# Nanobody interface with a molybdopterin-guanine dinucleotide biosynthesis protein

Target, from Aquificota: MPKIVGVVGYHNTGKTTLIEKLSKELSLRGYKVGYIKHDPKGHGITDKEGSDTYRLFKVLDKVALLTEGKLTLWERVEDDPLHIVERYFSDFDVVILEGWKSLKGVKKIVLGDLPIEGFHMDESTSLEEVISYVML

Starting nanobody (VHH, 117 residues): QVQLQESGGGLVQPGGSLRLSCAASGSVSRIGSAGWYRQAPGKQREPVAISGEGGRTYYAEPVKGRFTISRDNAQNKVYLQMNSLKPEDTAVYYCWLGDDDGDGPSWGQGTQVTVSS

This is the structural model for those sequences.
């Protein structure tokens, strides 16, 4: 099972920017890194409205698009990121979750003043300190 | 650049204790954070303990309650007190320092810890 770490904080606290830095450095060190974003309000763009895959996903439980070496998979799942890690990321070294601030049993990097338990980072926190926490 | 020298390793029996030291020399300006990694035979290097900025400490689950990291910033030293040692603690132990320059960690040669009867 991979190491799993949540990155949490209020809106616009730099979560995605930190995750990009972490993912780049962990990958340079030879770790296989995965990423899952929590989008409970469905604001992310996951398909083009009216496309063949969009239309077929309305009537099918699983649809895939294979294009230029990229797989896109649409599947109906529960809001359970640990199950998704087990199902799709079991051979990864690290999986970073953006969001799920209330998820129990997952260590968290906390940006900003969000009052939850975890590794609270600020402007003085080195990247090596964060990486060490991730890999604990 | 910063040079690190780990010391204090050795051969101990299960249940024994060791205190590891890490001395920094060279162009050390200020220790912001520090930590210890270990590498057992045939395994990847893994973090063991972190002393973060502000004095917070974090430990890997297998060592919680047995290992204690501490720092002496005036002497540019980092320590790892290792109690109740187990055979699975056998590894080469490496320290790292997070300085104000933002560079990646420097690694020394490490210090061997062997826990065996």
């Amino acid at each position: 099972m991979p190491k799993i770490v949540g990155v949490v904080g209020y809106h616009n606290t730099g979560k995605t920017t930190l995750i990009e830095k972490l993912s780049k450095e962990l990958s340079l060190r030879g770790y296989k890194v995965g990423y899952i974003k929590h989008d409970p309000k469905g604001h992310g763009i996951t398909d083009k409205e009216g496309s063949d895959t969009y239309r077929l996903f309305k009537v099918l439980d699983k649809v895939a698009l294979l294009t230029e070496g990229k797989l896109t998979l649409w599947e109906r799942v529960e809001d359970d990121p640990l199950h998704i890690v087990e199902r799709y990321f079991s051979d990864f070294d690290v999986v970073i979750l953006e969001g799920w601030k209330s998820l129990k049993g997952v260590k968290k990097i906390v940006l900003g003043d969000l009052p939850i338990e975890g590794f609270h980072m600020d402007e003085s926190t080195s990247l090596e300190e964060v990486i060490s926490y991730v890999m604990l | 650049q910063v040079q690190l020298q780990e010391s204090g390793g050795g051969l101990v029996q299960p249940g024994g204790s060791l205190r590891l030291s890490c001395a920094a020399s060279g162009s050390v300006s200020r220790i912001g954070s520090a930590g210890w990694y270990r590498q057992a035979p045939g395994k990847q290097r893994e973090p063991v303990a972190i002393s973060g900025e502000g004095g917070r400490t974090y430990y890997a689950e297998p060592v919680k309650g047995r290992f204690t990291i501490s720092r002496d910033n005036a002497q540019n030293k980092v320590y790892l007190q290792m109690n109740s040692l187990k055979p699975e603690d056998t590894a080469v132990y490496y320290c790292w320092l997070g300085d104000d320059d933002g560079d990646g960690p420097s690694w020394g040669q490490g210090t061997q810890v062997t826990v065996s009867s």

The site centers on the target's C-terminal helix, which runs from acidic E128 and E129 through S132, Y133 and M135, with L136 just beyond it. The preceding loop contributes F119, D122, S124 and S126, and R29 to Y31 form another edge. Numbering is sequential along each chain and follows no antibody scheme. All structures and effects described here are model predictions, untested by experiment.

## The CDR loops

Trial 1 makes the substitution I50L in CDR2, and the prediction is a probably worse binder. The starting nanobody has no reliably modeled position on the target, and moving the branch point of this hydrophobic side chain does not give it one. There are no dependable contacts to explain the decline, and the starting sequence remains the working design.

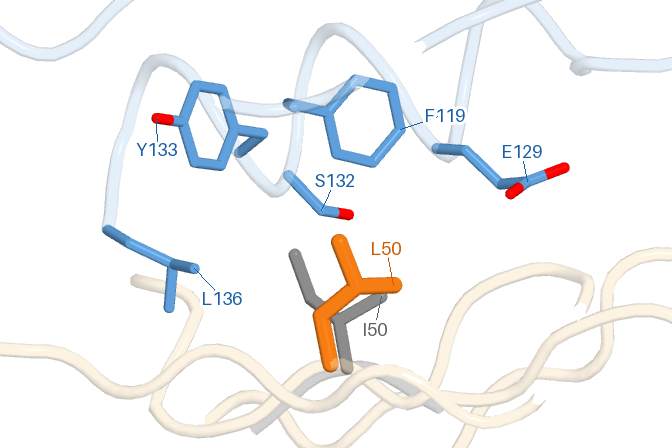
I50L with target F119, E129, S132, Y133 and L136, showing the old side chain in gray, the new one in orange and target residues in blue. The close-ups each come from a single predicted structure, whose polar contacts are dashed; the discussion ignores those that don't recur across predictions.

In trial 2, the predicted effect of P105Y in CDR3 on binding is negative. Tyrosine offers a large aromatic surface but removes the backbone restraint of proline. The placement of the complex is still uncertain, so neither property can be tied to the result, and P105 stays.

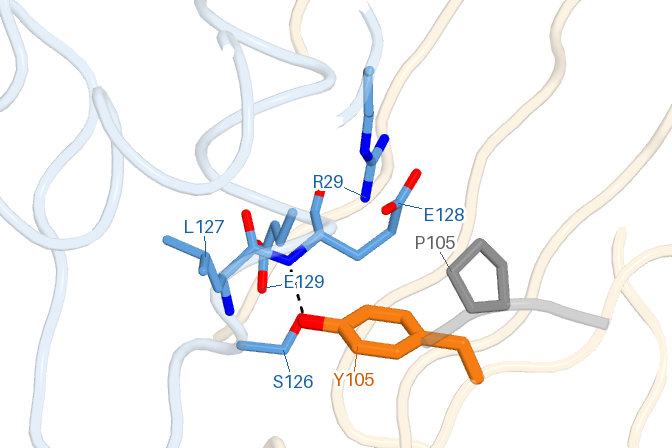
P105Y with target R29, S126, L127, E128 and E129.

Applied in trial 3, E53R in CDR2 is predicted to be neutral for binding the target. Swapping a negative charge for a positive one might seem to suit an acidic site, but the nanobody still finds no definite orientation. The substitution is not kept.

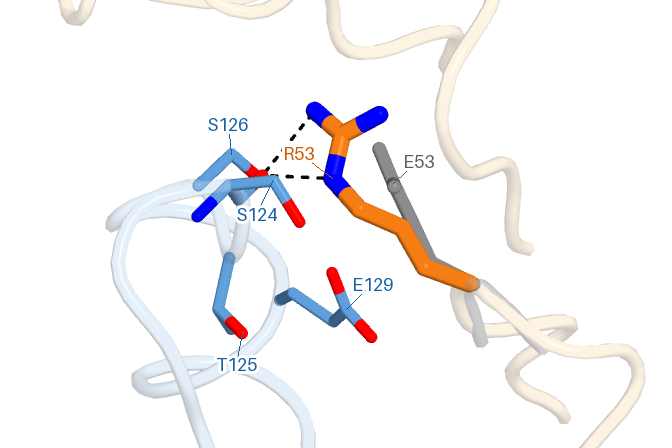
E53R with target S124, T125, S126 and E129.

With S33R in place in CDR1 for trial 4, predicted binding falls. A long cationic side chain replaces a small polar one, and the docking remains too uncertain to suggest a cause. The working design keeps S33.

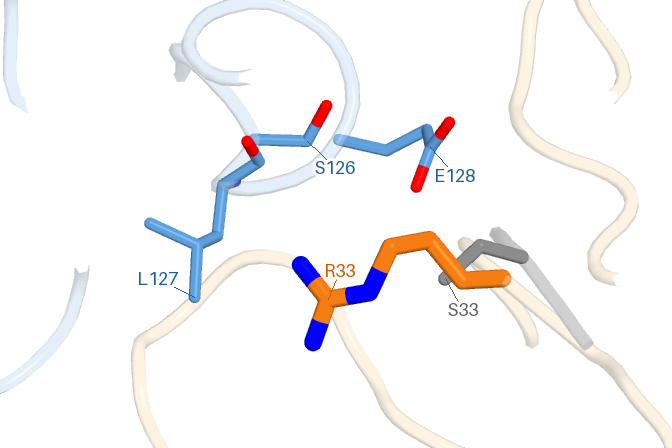
S33R with target S126, L127 and E128, the old binder being laid onto the new pose.

When G32R in CDR1 is modeled in trial 5, the complex with the target is stabilized. The nanobody now takes a well-defined position, in which R32 forms a salt bridge with target D122 and both hydrogen-bonds to and rests against target S124. Glycine has no side chain to offer this acidic, polar loop, and the reach and charge of arginine plausibly help to anchor the binder. G32R enters the working design.

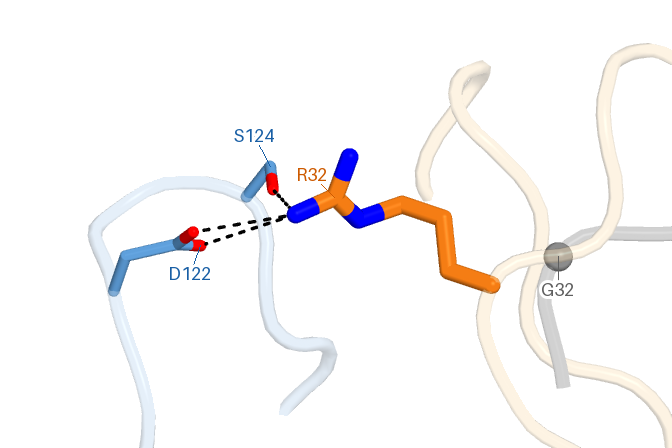
G32R with target D122 and S124.

Trial 6, D100V in CDR3, yields what is probably a worse binder by the prediction. D100 has no consistent contact with the target, yet with valine the defined binding position is lost. Direct contacts do not explain this, although aspartate may support the loop's shape or suit a solvent-exposed spot. D100 is retained.

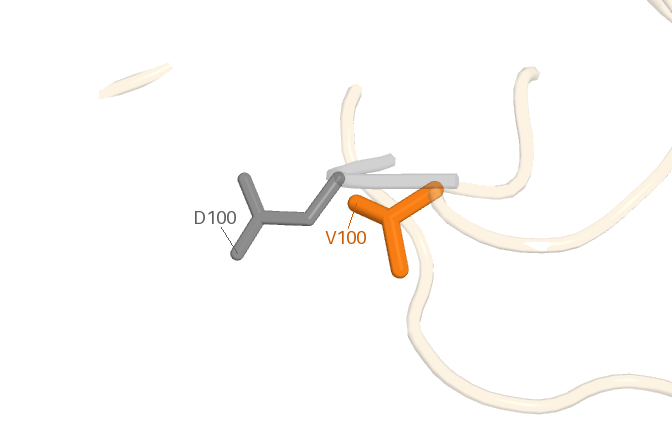
D100V, with no target residue close enough to be drawn.

## CDR2 and the target's C-terminal segment

In trial 7, the computed effect of G54R in CDR2 on binding is neutral. Neither glycine nor arginine engages the target steadily, and binder S33 loses its contact with target E129. The added charge appears to have no partner in this setting, and the working design is unchanged.

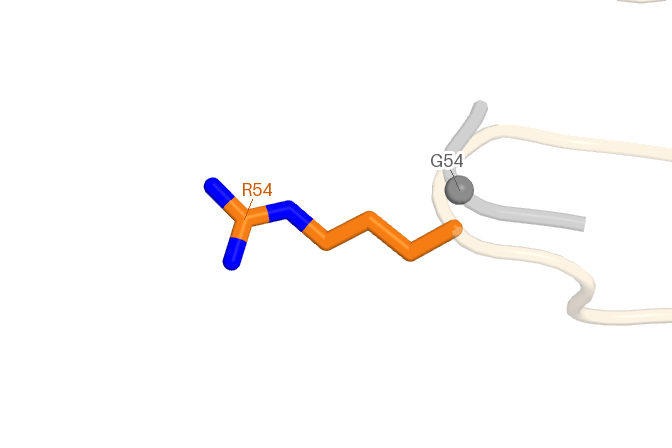
G54R, with no target residue near enough to appear.

Applied together in trial 8, I50L and G52P in CDR2 are predicted to be beneficial for binding. I50 lies against target S132, Y133 and L136, and L50 keeps these contacts while also reaching E129. Where G52 had no lasting contact, P52 fits against target F119 and E129, and the backbone of neighboring binder E53 gains a hydrogen bond to E129.

Proline may hold CDR2 in a shape that matches the target while adding nonpolar surface. However, G52P is not tried alone, and I50L alone was unfavorable in the starting sequence, so the gain belongs to the pair. Both are carried forward.

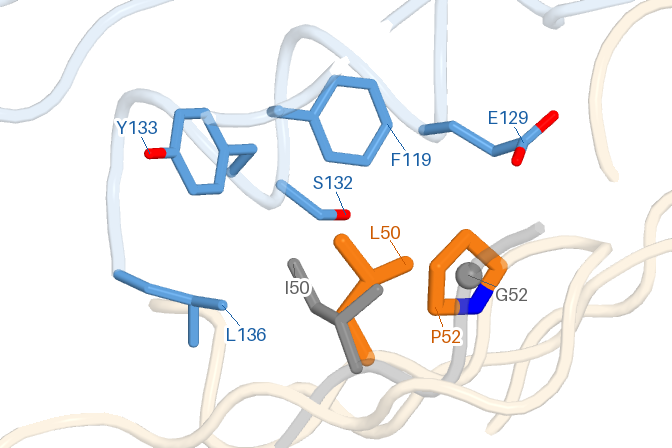
I50L and G52P with target F119, E129, S132, Y133 and L136.

With G54R in place again for trial 9, predicted binding rises. R54 now forms a salt bridge with target D122 and a hydrogen bond to S124, where glycine offered no steady contact. The gain comes even though binder P52 loses touch with target E129 and binder E53 sits close to that like charge. The changes at positions 50 and 52 are all that separate this trial from trial 7, so they probably bring the arginine within reach of its partner. R54 joins the working design.

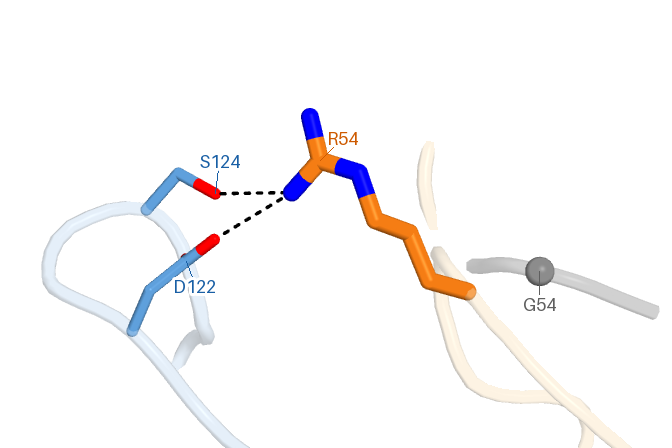
G54R with target D122 and S124.

When R54Y is modeled in trial 10, the complex is destabilized. The salt bridge to target D122 and the hydrogen bond to S124 disappear, and tyrosine establishes nothing in their place. This suggests that the position depends on charge and flexible reach, which a bulky ring with a hydroxyl cannot replace. R54 stays.

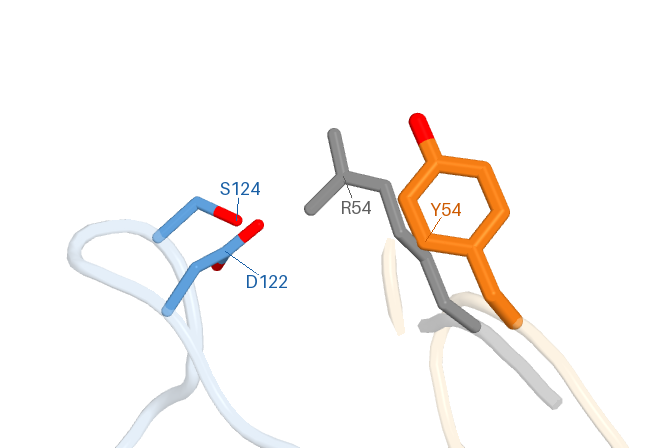
R54Y with target D122 and S124.

## The helix face and its margins

Trial 11 introduces S33Q in CDR1, and the prediction is probably a much worse binder. Both serine and glutamine sit against target E129, and binder A60 even gains a contact with target L136. These contacts do not account for so large a drop. One possibility is that there is little room for a longer side chain near the start of the helix. S33 is kept.

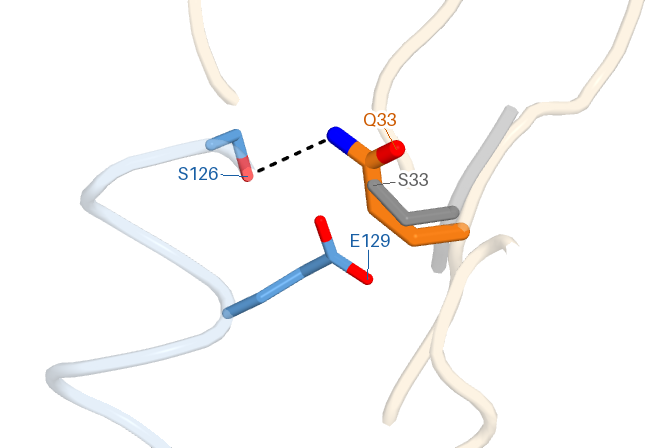
S33Q with target S126 and E129.

In trial 12, the predicted effect of L50I and Y58Q together, both in CDR2, is strongly negative. In the working design, L50 covers target E129, S132, Y133 and L136, while Y58 leans on the aromatic target residues F119 and Y133. After the substitutions, the nanobody can no longer be placed reliably. Disruption of this largely hydrophobic patch is a likely cause, but the share due to each substitution is unknown. Neither is adopted.

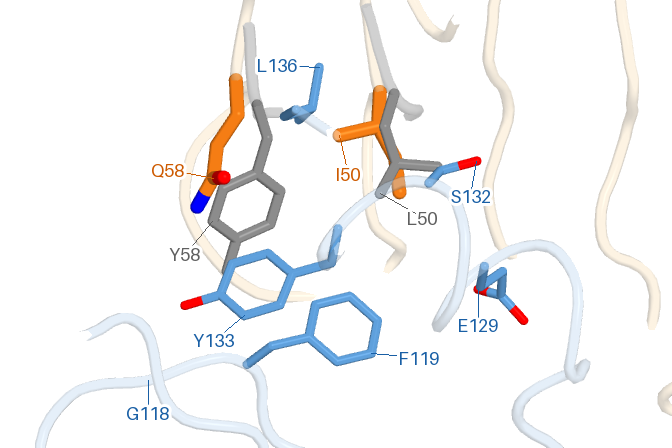
L50I and Y58Q with target F119, E129, S132, Y133 and L136.

Applied alone in trial 13, Y58L is predicted to be detrimental to binding. Leucine keeps the contact with target Y133 but trades F119 for L136. Nearby, binder L50 loses target L136 and binder P52 loses target F119.

Other changes look helpful: binder R32 recovers its earlier salt bridge with target D122 and its packing against S124, binder Q44 hydrogen-bonds to the backbone of target R29, and binder E53 no longer sits close to target E129. They apparently do not make up for the altered packing around F119, and Y58 remains.

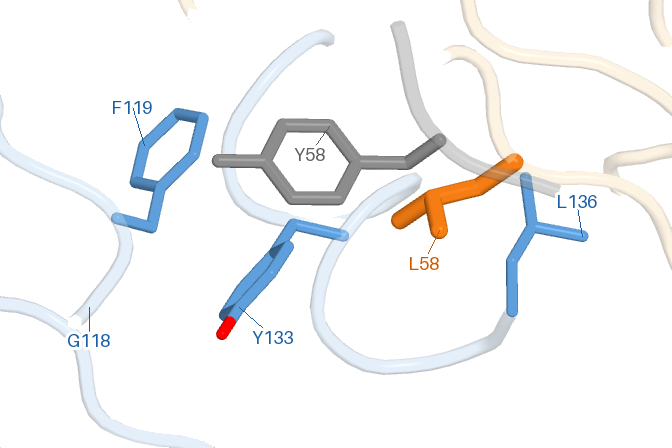
Y58L with target G118, F119, Y133 and L136.

With G98T in place in CDR3 for trial 14, predicted binding rises. G98 has no steady partner, and T98 only grazes target S126. More happens elsewhere: binder R32 gains a hydrogen bond to the backbone of target S124, and the framework residues Q44 and W107 settle against target Y31 and E128, respectively. The benefit may therefore be indirect, with the β-branched threonine restricting CDR3 and helping the whole binding face to seat. T98 enters the working design.

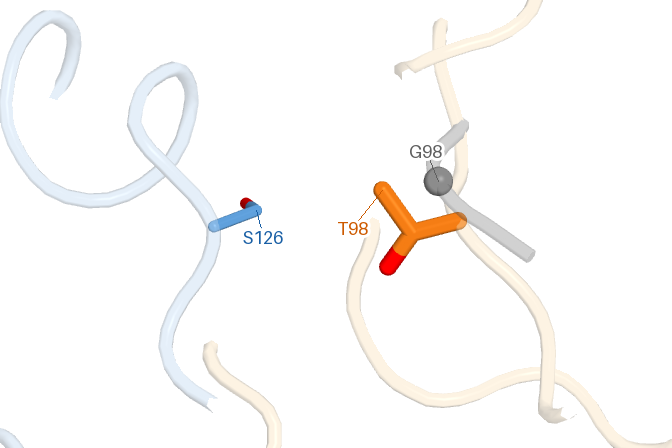
G98T with target S126.

When Y58K is modeled in trial 15, the complex is destabilized. Lysine still lies against target F119 and Y133, while binder Q44 gains a hydrogen bond to the backbone of target R29 and binder P52 regains target E129. The identity of the partners thus does not explain the loss. Taken with Y58L, the result suggests that a flat aromatic ring fits these target rings better than an aliphatic chain, charged or not. The working design keeps Y58.

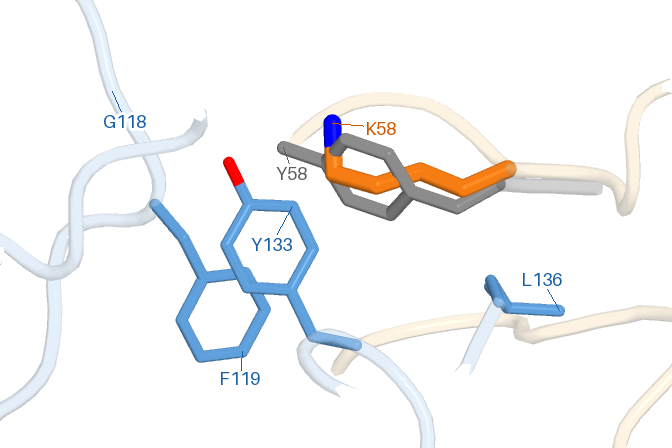
Y58K with target G118, F119, Y133 and L136.

Trial 16 applies S33R to the current working design, and the modeled result is probably a far worse binder. S33 simply rests against target E129. R33 keeps that contact and adds a salt bridge to E129, packing against target S126 and a hydrogen bond to the backbone of target S124. Meanwhile, binder R32 loses its own bond to that backbone.

Competition between the neighboring arginines may contribute, but it cannot be the whole story, because S33R was also unfavorable before R32 was present and glutamine fares badly too. A preference for a small residue fits all of these results. S33 stays.

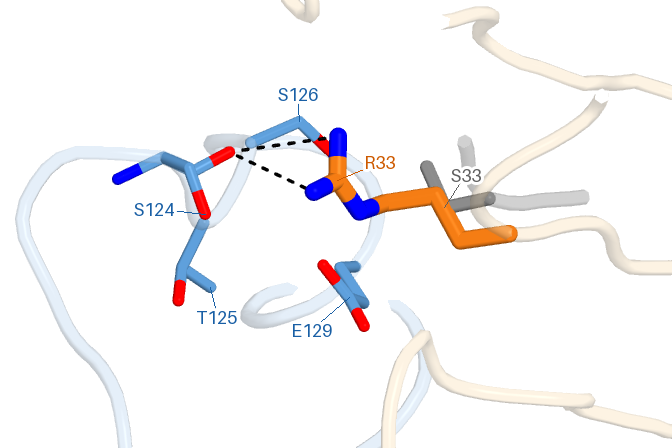
S33R with target S124, T125, S126 and E129.

## The whole interface

The best design is the one from trial 14. It carries G32R, I50L, G52P, G54R and G98T, has a confidently modeled interface, and is predicted to bind far better than the starting nanobody.

Final sequence: QVQLQESGGGLVQPGGSLRLSCAASGSVSRIRSAGWYRQAPGKQREPVALSPERGRTYYAEPVKGRFTISRDNAQNKVYLQMNSLKPEDTAVYYCWLTDDDGDGPSWGQGTQVTVSS

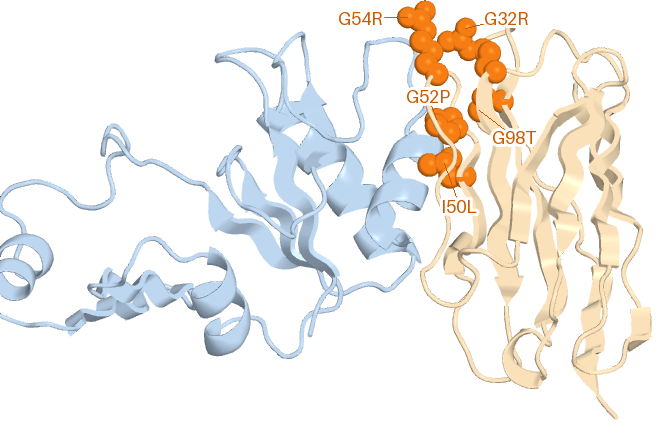
The final complex, with the target in pale blue, the binder in pale orange and the side chains that differ from the start as orange spheres.

At the target's D122 to S124 loop, the predictions favor long, positively charged hydrogen-bond donors at binder positions 32 and 54. In the final complex, R54 holds the salt bridge with D122, while R32 hydrogen-bonds to the side chain and backbone of S124. Binder E53 also bonds to S124 and, through its backbone, to target E129. Placement matters as much as charge, since R54 helps only once L50 and P52 are present.

Around target F119, Y133 and L136, the predictions favor nonpolar packing, with leucine at binder position 50 paired with proline at 52, and the aromatic tyrosine at 58. In CDR3, they prefer threonine to glycine at 98, despite its minimal direct contact.

Unchanged residues, many of them in the framework, complete the modeled interface. Binder Y37 hydrogen-bonds to target E128 and S132, and binder P47 lies against target S132, M135 and L136. Binder W96, P105 and W107 gather around target E128, and binder Q44 and R45 meet target Y31.

The predictions argue against enlarging binder S33, even when the new side chain makes a salt bridge, and against replacing R54 with tyrosine or exchanging the ring of Y58 for an aliphatic chain. They also disfavor P105Y, tried only in the starting sequence, and valine in place of D100, although that aspartate makes no steady contact with the target.